# Nanobody edits against an Aeromicrobium protein

The target is an endonuclease/exonuclease/phosphatase domain-containing protein from Aeromicrobium.

Target sequence: MSAIFRLGFKNVLGSNWTRTHHRWPGRAEMLEREMHAPGGMQASVYFLVEVNRRAERRSLAHILPRWEVARSRHGHNDGYSDPAVHRLLETHEHPLGTFTRQQRHVLIARYEHVATGLEWVAATTHLSSSVHTTPEKAEASRQLQATRLVELCAEHAVDVVAADINNIAVRADTPRGILEAAGYTDWRAATDVQDVDVDVHHRIGEPLKRNGRHLDAIYLGPRVTAIDGRVQMTEPDSSDHLGLVCTVAISPR

Starting nanobody binder, numbered sequentially along the chain: QLQLVESGGGLVQAGGSMRLSCAASGTKLGNIMGWHRQAPGKQRELVARIIFFIILYDDSVKGRFTISRDNTKNTVYLQMNSLKVEDTAVYYCAAALLIDEDGLLYEIYWGQGTQVTVSS

The two are predicted to dock like this:
Amino acid sequence: MSAIFRLGFKNVLGSNWTRTHHRWPGRAEMLEREMHAPGGMQASVYFLVEVNRRAERRSLAHILPRWEVARSRHGHNDGYSDPAVHRLLETHEHPLGTFTRQQRHVLIARYEHVATGLEWVAATTHLSSSVHTTPEKAEASRQLQATRLVELCAEHAVDVVAADINNIAVRADTPRGILEAAGYTDWRAATDVQDVDVDVHHRIGEPLKRNGRHLDAIYLGPRVTAIDGRVQMTEPDSSDHLGLVCTVAISPR
Amino acid sequence: QLQLVESGGGLVQAGGSMRLSCAASGTKLGNIMGWHRQAPGKQRELVARIIFFIILYDDSVKGRFTISRDNTKNTVYLQMNSLKVEDTAVYYCAAALLIDEDGLLYEIYWGQGTQVTVSS
């Protein structure tokens, strides 16, 4: 019996942004609508990155009351799960390494799907950007981090990777290529994704572009089937990243 | 301090083979090492890299080049087969060492390079 549920991924752009338009309190209200309103994400589990400060976590506790939290100790990656659907069993956090001062970690969470009793594992992370470094060092850091990520995914038998991987190109030496060589399938190849041509990263307050540029990804292990997916466009100013929503079926081992 | 010395370069006919060696001294090679190359007028580019148990190749050399290491000799190799004129470049050995365990910060060390020239 397969476990079937909806998951969401979002880089929430934490509240330490200092520009005056679209500050966190207003963006938190947008995020609440994005998660709960009709046509919203309405997932049973959310993997969030750039949960930078206590303010974001306090807002998320109000948005998702009584949800279980797989919380990073060092990174800014959290998993929020509806206890009626998923029981959080274990949380692990591992450093991924870097050639810059951008320290990155992966959060790995093991769940029991309540209705079926099936255990499943997710990994979420935020790979290094090119900010304040050379392209060569940023690329090397992402290669190191993706390599360590797939090693840990194998060790923990990860079923779903939901991440801001800061990588668009699919080559053998990129994070996308490394994940694919490790046996993970890009959600966009696994199912028809609604609004897949929309750029996931954008500038808050500006029109969305449709060049199909995705820095964020959902990667699916061999026992996971993607049923549907979409880029969530209902509250585009909640972050400079749009949410990703995927309905999955996870088969027994 | 980690020092890297490349050898094995030179002139070779197109279609030929060549093996580059990179001897490390001063400290043991870690888990990250590789080869890069720089052709005249171009930027340095990755050729092959070992990152722990994963080996990565640039698409232009995949199937023709093989990276390997011998930990007992503290040496990394690049076996180059089916060489093409466009493989002509200075080849650099690179290795990374962990310099801050708490932050898992690595630093890359480079060799001086060895010239590979492929004639038609």
């Amino acid at each position: 019996m397969s476990a079937i549920f909806r998951l969401g991924f979002k880089n929430v752009l934490g509240s330490n942004w200092t520009r005056t338009h679209h500050r966190w309190p207003g963006r938190a209200e947008m995020l609440e609508r994005e998660m709960h309103a009709p046509g919203g994400m309405q997932a049973s589990v959310y993997f969030l990155v750039e949960v930078n400060r206590r303010a974001e976590r306090r807002s998320l506790a109000h948005i998702l009351p009584r949800w279980e939290v797989a919380r990073s100790r060092h990174g800014h990656n959290d998993g929020y799960s509806d206890p009626a659907v998923h029981r959080l069993l274990e949380t692990h956090e591992h450093p991924l390494g870097t050639f810059t001062r951008q320290q990155r970690h992966v959060l790995i969470a093991r769940y029991e799907h309540v209705a079926t009793g099936l255990e499943w594992v997710a990994a979420t992370t935020h790979l290094s950007s090119s900010v304040h470094t050379t392209p060569e060092k940023a690329e090397a850091s992402r290669q190191l981090q993706a390599t360590r990520l797939v090693e840990l995914c194998a060790e923990h038998a990860v079923d779903v990777v939901a991440a801001d991987i800061n990588n668009i190109a699919v080559r053998a030496d990129t994070p996308r290529g490394i994940l694919e060589a490790a046996g993970y399938t890009d959600w966009r190849a696994a199912t028809d994704v609604q609004d897949v041509d929309v750029d996931v990263h954008h500038r808050i307050g500006e029109p969305l572009k449709r060049n199909g540029r995705h820095l964020d990804a959902i990667y699916l292990g061999p026992r996971v089937t993607a049923i549907d997916g979409r880029v969530q466009m209902t509250e585009p100013d909640s972050s400079d990243h749009l949410g990703l929503v995927c309905t999955v079926a996870i088969s027994p081992r | 301090q980690l020092q890297l010395v490349e050898s094995g370069g030179g002139l070779v006919q197109a279609g030929g083979s060549m093996r580059l060696s990179c001897a490390a001294s001063g400290t043991k090679l870690g888990n990250i090492m590789g080869w890069h190359r720089q052709a005249p007028g171009k930027q340095r580019e990755l050729v092959a890299r070992i990152i722990f148990f994963i080996i990565l190749y640039d698409d232009s050399v995949k199937g023709r080049f093989t990276i390997s290491r011998d930990n007992t000799k503290n040496t990394v190799y690049l076996q180059m087969n089916s060489l093409k004129v466009e493989d002509t470049a200075v080849y650099y050995c690179a290795a990374a060492l962990l310099i801050d365990e708490d932050g898992l910060l690595y630093e890359i060390y480079w060799g001086q390079g060895t010239q590979v020239t492929v004639s038609s």

All structures and binding outcomes here are computed predictions, not measurements.

## Design 1

Q: The binder's Leu104, in CDR3, rests on target Pro95 and Gly97 and makes a backbone hydrogen bond with Thr98. In your opinion, does isoleucine in place of Leu104 push predicted affinity up or down?

A: Neither direction, it seems. Isoleucine keeps those contacts and also reaches target Gln103, while the salt bridge from binder Arg44 to target Glu136 is lost. Either branched hydrocarbon appears to fit. The starting sequence remains the current lead.

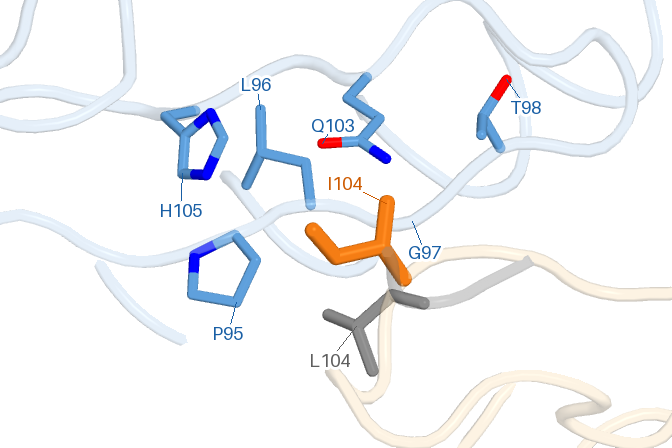
Isoleucine (orange) in place of Leu104 (gray), with target Pro95, Gly97, Thr98 and Gln103 (blue). Throughout, dashed lines are the polar contacts of just the one model drawn; the description keeps to bonds found in a majority of the models.

## Design 2

Q: The binder's Leu105 lies against target Thr98. If you tried tryptophan in place of Leu105, what outcome would you anticipate?

A: A predicted decline, so the edit is dropped. The variant cannot be placed reliably, leaving its contacts unknown, but the double ring may be too bulky here.

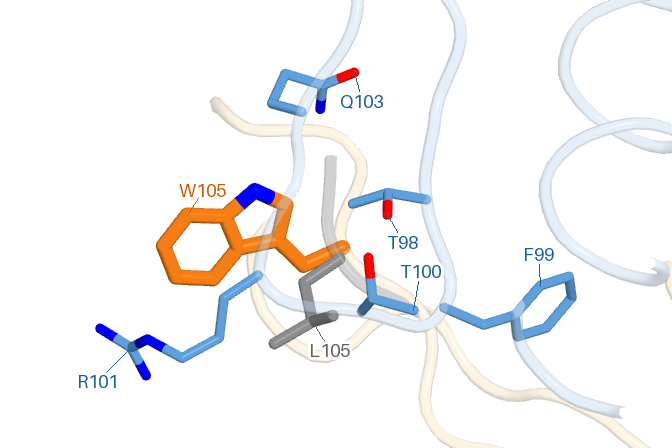
Tryptophan in place of Leu105, with target Thr98, Phe99 and Arg101.

## Design 3

Q: Binder Leu105 touches target Thr98. Binder Tyr106 bonds to that residue's backbone and sits against target Phe99 and Leu144. Determine whether predicted binding rises with glutamate in place of Leu105 and phenylalanine in place of Tyr106.

A: No, it falls, and neither edit is kept. No dependable structure emerges. A charge replacing a nonpolar contact could be costly, though the missing tyrosine hydroxyl may also matter.

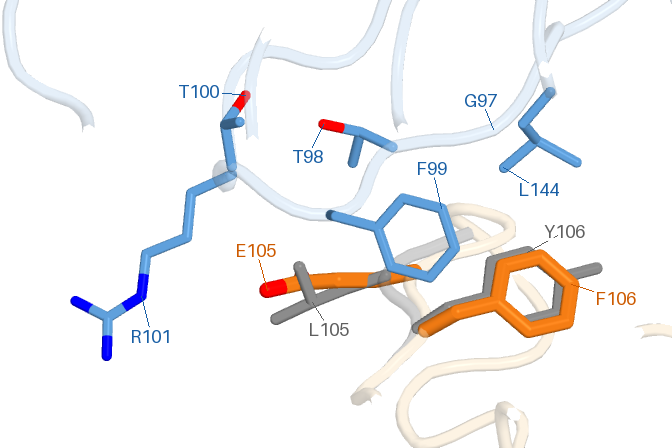
Glutamate in place of Leu105 and phenylalanine in place of Tyr106, with target Thr98, Phe99 and Leu144.

## Design 4

Q: The binder's Phe52, in CDR2, leans on target Arg148. Would you say tyrosine in place of Phe52 moves predicted affinity up or down?

A: Apparently neither, and the current lead stands. The tyrosine's position is uncertain, but the added hydroxyl seems tolerated.

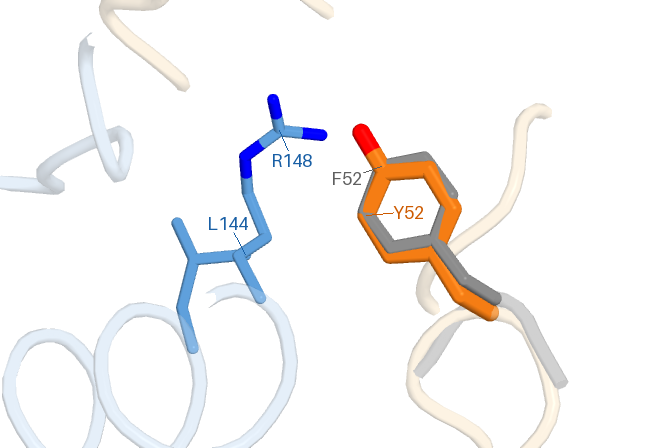
Tyrosine in place of Phe52, with target Leu144 and Arg148.

## Design 5

Q: In CDR3, Ala96 meets target Phe99, and Gly103 grazes target Gln103. What would you expect from tryptophan in place of Ala96 and asparagine in place of Gly103?

A: A decline in modelled binding, so both are discarded. The new contacts are unresolved. Tryptophan may crowd a space suited to a methyl group, or the loop may miss glycine's flexibility.

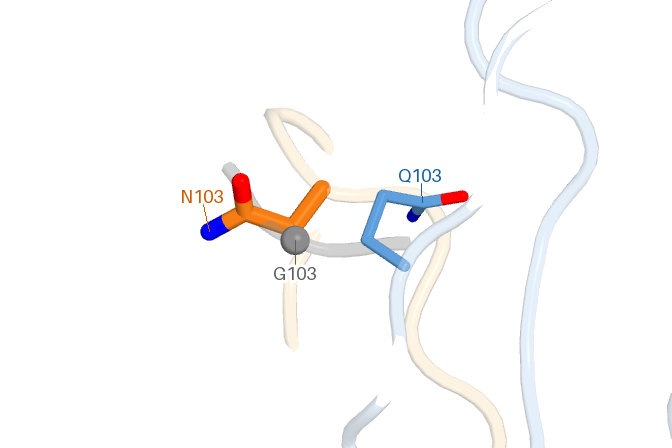
Asparagine in place of binder Gly103, with target Gln103.

## Design 6

Q: Leu56 in CDR2 contacts target Ile178, and Ile108 in CDR3 contacts target Phe99. Determine whether predicted binding rises with aspartate in place of Leu56 and valine in place of Ile108.

A: No, it falls, and the current lead stays. The modelled arrangement is unreliable. A carboxylate would probably sit poorly against nonpolar Ile178, but its effect cannot be separated from valine's.

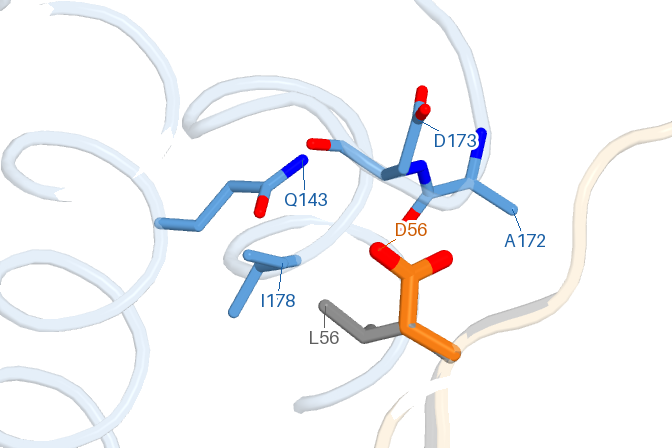
Aspartate in place of Leu56, overlaid on the earlier design's pose, with target Gln143, Asp173 and Ile178.

## Design 7

Q: Binder Gly103 only brushes target Gln103, while binder Ile108 presses on target Phe99. Do you think glutamate in place of Gly103 and threonine in place of Ile108 push predicted affinity up or down?

A: Up, and this becomes the current lead. Binder Glu103 makes a backbone-mediated hydrogen bond to target Gln103, Thr108 scarcely reaches target Phe99, and the binder's Arg44 salt bridge disappears. The new bond may outweigh those losses, although neither edit is tested alone.

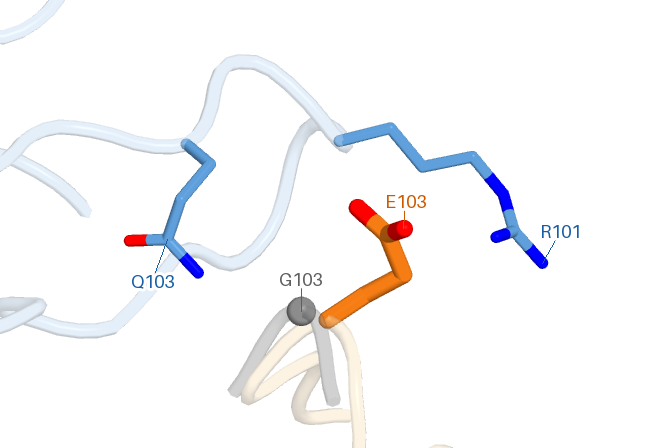
Glutamate in place of binder Gly103, with target Arg101 and Gln103.

## Design 8

Q: In the current lead, Leu105 touches target Thr98, Phe99 and Arg101. If you tried phenylalanine in place of Leu105, what would you anticipate?

A: Essentially no predicted change, so leucine stays. Phenylalanine meets the same residues, suggesting that a single ring offers an equivalent nonpolar surface.

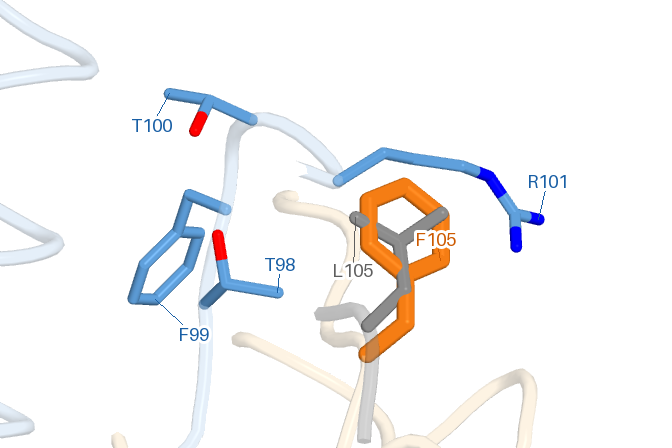
Phenylalanine in place of Leu105, with target Thr98, Phe99 and Arg101.

## Design 9

Q: Ile51 in CDR2 nestles against a target helix at Gln143, Leu144 and Thr147. Determine whether predicted binding rises with histidine in place of Ile51.

A: No, it falls sharply, and isoleucine is retained. There is no trustworthy structure to inspect, but a flat, polar ring is plausibly a poor substitute for a branched hydrocarbon beside target Leu144.

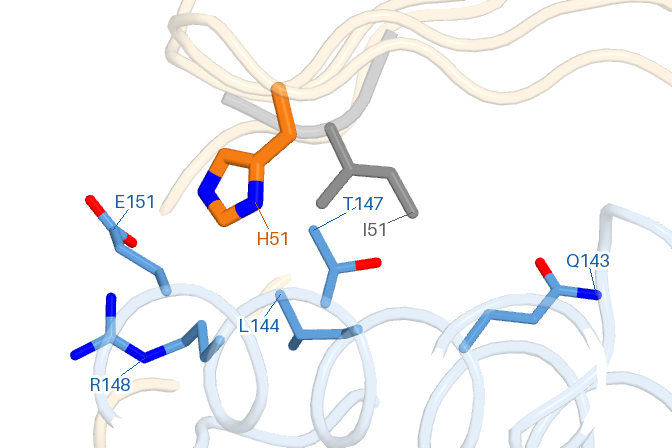
Histidine in place of Ile51, with target Gln143, Leu144 and Thr147.

## Design 10

Q: With Glu103 and Thr108 in the binder, Leu105 lies along target Thr98, Phe99 and Arg101. In this setting, does tryptophan in place of Leu105 send predicted affinity up or down?

A: Down, by a large margin, so leucine remains. The complex again cannot be modelled with confidence. Since phenylalanine is tolerated, tryptophan's size is a likelier cause than its aromatic character.

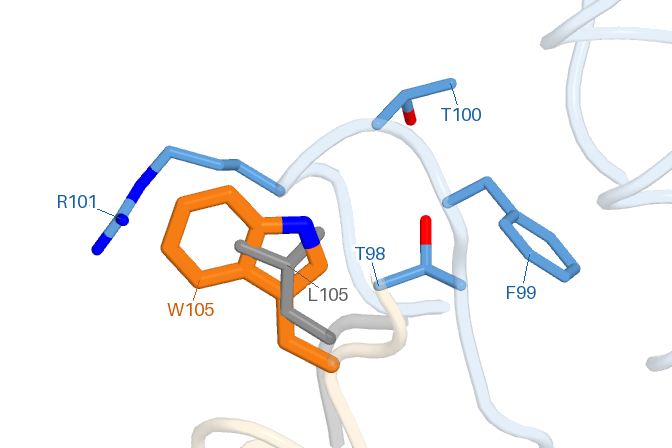
Tryptophan in place of Leu105, with target Thr98 through Arg101.

## Design 11

Q: Phe53 in CDR2 now makes only glancing contact with target Glu151. What outcome would you anticipate from asparagine in place of Phe53?

A: A predicted improvement, and the edit joins the current lead. Asparagine's contact is just as faint, while binder Arg44 regains its salt bridge to target Glu136. Local contacts do not explain the gain, though a polar residue may suit a position with so little to cover.

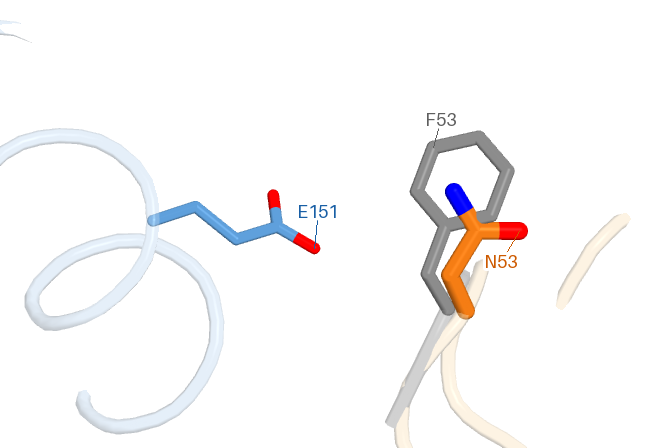
Asparagine in place of Phe53, with target Glu151.

## Design 12

Q: Binder Leu104 covers target Pro95 and Gly97, binder Tyr106 meets target Phe99 and Leu144, and both pair with the target backbone at Thr98. Determine whether predicted binding rises with serine in place of Leu104 and phenylalanine in place of Tyr106.

A: No, it falls steeply, and both are rejected. The backbone bonds and ring contacts survive, but serine leaves target Pro95 and Gly97. Binder Ile32 also loses target Phe99, and binder Arg44 and Trp110 lose target Glu136. Reduced packing at 104 is a likely contributor, though the edits are not separated.

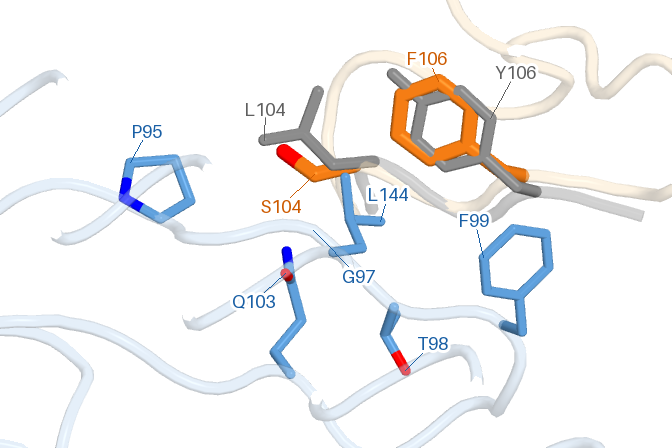
Serine in place of Leu104 and phenylalanine in place of Tyr106, with target Pro95, Gly97, Thr98, Phe99 and Leu144.

## Design 13

Q: Binder Ala96 and Tyr106 both touch target Phe99, and the tyrosine also engages target Thr98 and Leu144. In your view, do tyrosine in place of Ala96 and glutamate in place of Tyr106 push predicted affinity up or down?

A: Far down, and the current lead is unchanged. The geometry is too uncertain to assign contacts. Crowding at 96, a charge among nonpolar neighbors at 106, or both could be responsible.

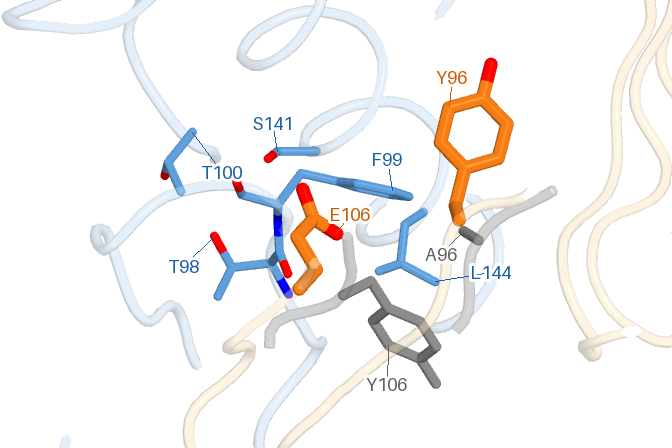
Tyrosine in place of Ala96 and glutamate in place of Tyr106, overlaid on the earlier design's pose, with target Thr98, Phe99 and Leu144.

## Design 14

Q: In CDR2, Ile54 touches target Thr147, and Asp58 lies near the similarly charged target Asp173. If you tried phenylalanine in place of Ile54 and arginine in place of Asp58, what would you expect?

A: A large predicted improvement, and both enter the current lead. Phe54 spans target Thr147, Val150 and Glu151, while Arg58 just skims target Asp173. Binder Arg49 gains contact with target Ala140, and binder Ile51 loses target Thr147. Broader helix coverage and relief of charge repulsion may both help.

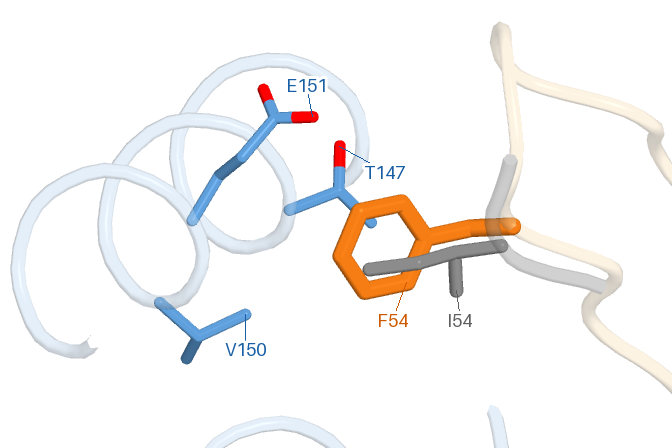
Phenylalanine in place of Ile54, with target Thr147, Val150 and Glu151.

## Design 15

Q: Binder Phe54 lies across target Thr147, Val150 and Glu151. Determine whether predicted binding rises with arginine in place of Phe54.

A: No, it falls, so phenylalanine stays. Arginine keeps only target Thr147, which binder Ile51 also regains, and forms no salt bridge with target Glu151. This patch seems to reward a ring's packing more than an opposite charge.

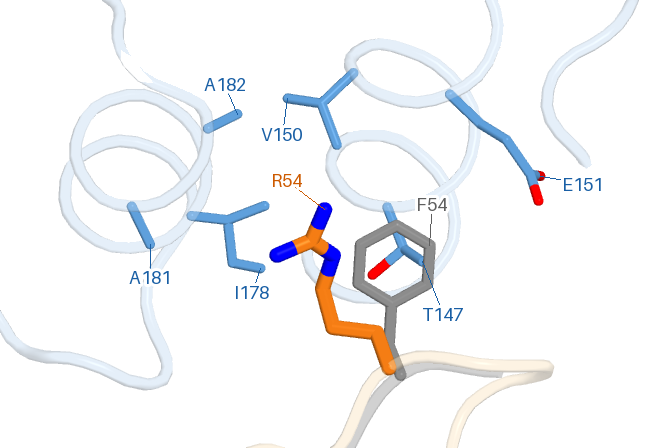
Arginine in place of Phe54, with target Thr147, Val150 and Glu151.

## Design 16

Q: Binder Phe54 covers that same helix patch, and binder Leu56 touches target Gln143, Asp173 and Ile178. Would glutamine in place of Phe54 and phenylalanine in place of Leu56 move predicted affinity up or down?

A: Strongly down, and neither is carried forward. Gln54 reaches only target Thr147, which binder Ile51 touches again. Phe56 keeps leucine's partners, but binder Asp59 loses its hydrogen bond to the backbone of target Ala172. Lost ring packing probably hurts, as in design 15, and extra bulk at 56 may add to the cost.

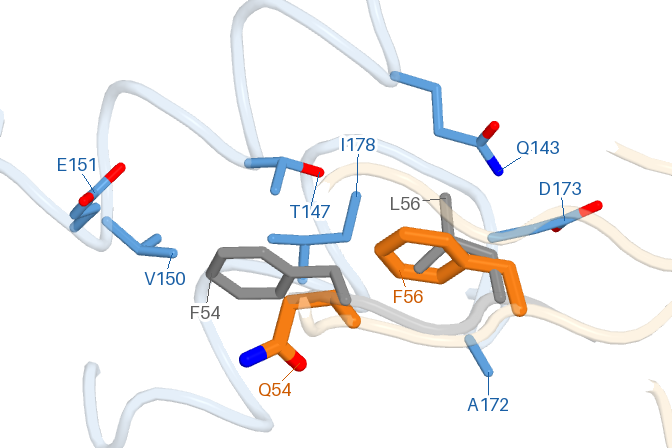
Glutamine in place of Phe54 and phenylalanine in place of Leu56, with target Gln143, Thr147, Val150, Asp173 and Ile178.

## Design 17

Q: Binder Phe54 meets target Thr147, Val150 and Glu151, and binder Leu105 meets target Thr98, Phe99 and Arg101. What would you anticipate from tyrosine in place of Phe54 and aspartate in place of Leu105?

A: A large predicted decline, so the current lead holds. Tyrosine preserves the helix contacts and binder Ile32 gains target Leu144, but aspartate loses target Phe99. The short, charged side chain at 105 is the likelier cause, although a cost from tyrosine's hydroxyl cannot be excluded.

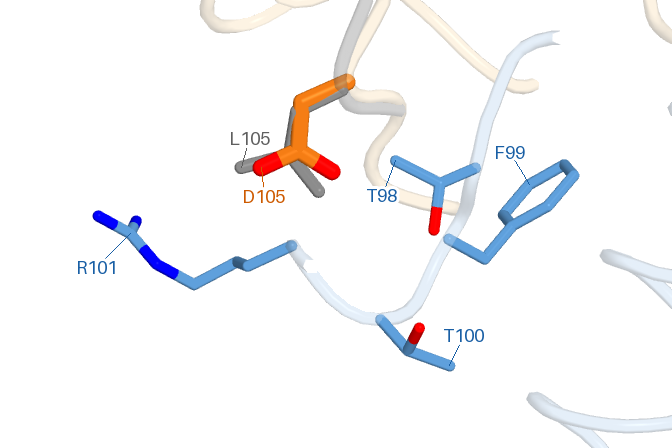
Aspartate in place of Leu105, with target Thr98, Phe99 and Arg101.

## What this target wants from a binder

Design 14 is the best overall, predicted to bind far better than the start, with a confidently modelled interface. It carries asparagine in place of Phe53, phenylalanine in place of Ile54, arginine in place of Asp58, glutamate in place of Gly103 and threonine in place of Ile108.

Final sequence: QLQLVESGGGLVQAGGSMRLSCAASGTKLGNIMGWHRQAPGKQRELVARIIFNFILYRDSVKGRFTISRDNTKNTVYLQMNSLKVEDTAVYYCAAALLIDEDELLYETYWGQGTQVTVSS

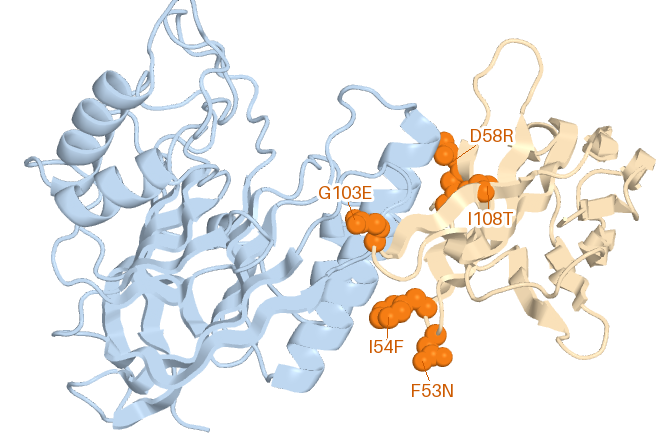
The final complex, with the target pale blue, the binder pale orange and side chains that differ from the start as orange spheres.

The predictions favor a CDR3 whose Leu104 and Tyr106 pair with the target backbone at Thr98, surrounded by nonpolar packing. That means leucine or isoleucine at 104 and leucine or phenylalanine at 105. Small Ala96 and aromatic Tyr106 are worth keeping against target Phe99, though both are only changed in paired edits. Glu103 and Thr108 are favored together.

In CDR2, the predictions favor branched Ile51 and aromatic Phe54 along the target helix from Gln143 to Glu151, Leu56 against target Ile178, and polar Asn53 at the margin. Arginine at 58, tested only alongside Phe54, avoids a like charge near target Asp173. Further support comes from binder Ile32 on target Phe99, Arg49 on target Gln143, Asp59 on target Arg171 and Ala172, and Arg44 and Trp110 on target Glu136.

Single edits are predicted to weaken binding when they put histidine at binder position 51, arginine at 54 or tryptophan at 105. Paired edits argue, less directly, against large rings at 96, serine at 104, glutamine at 54, and acidic side chains at 56, 105 or 106.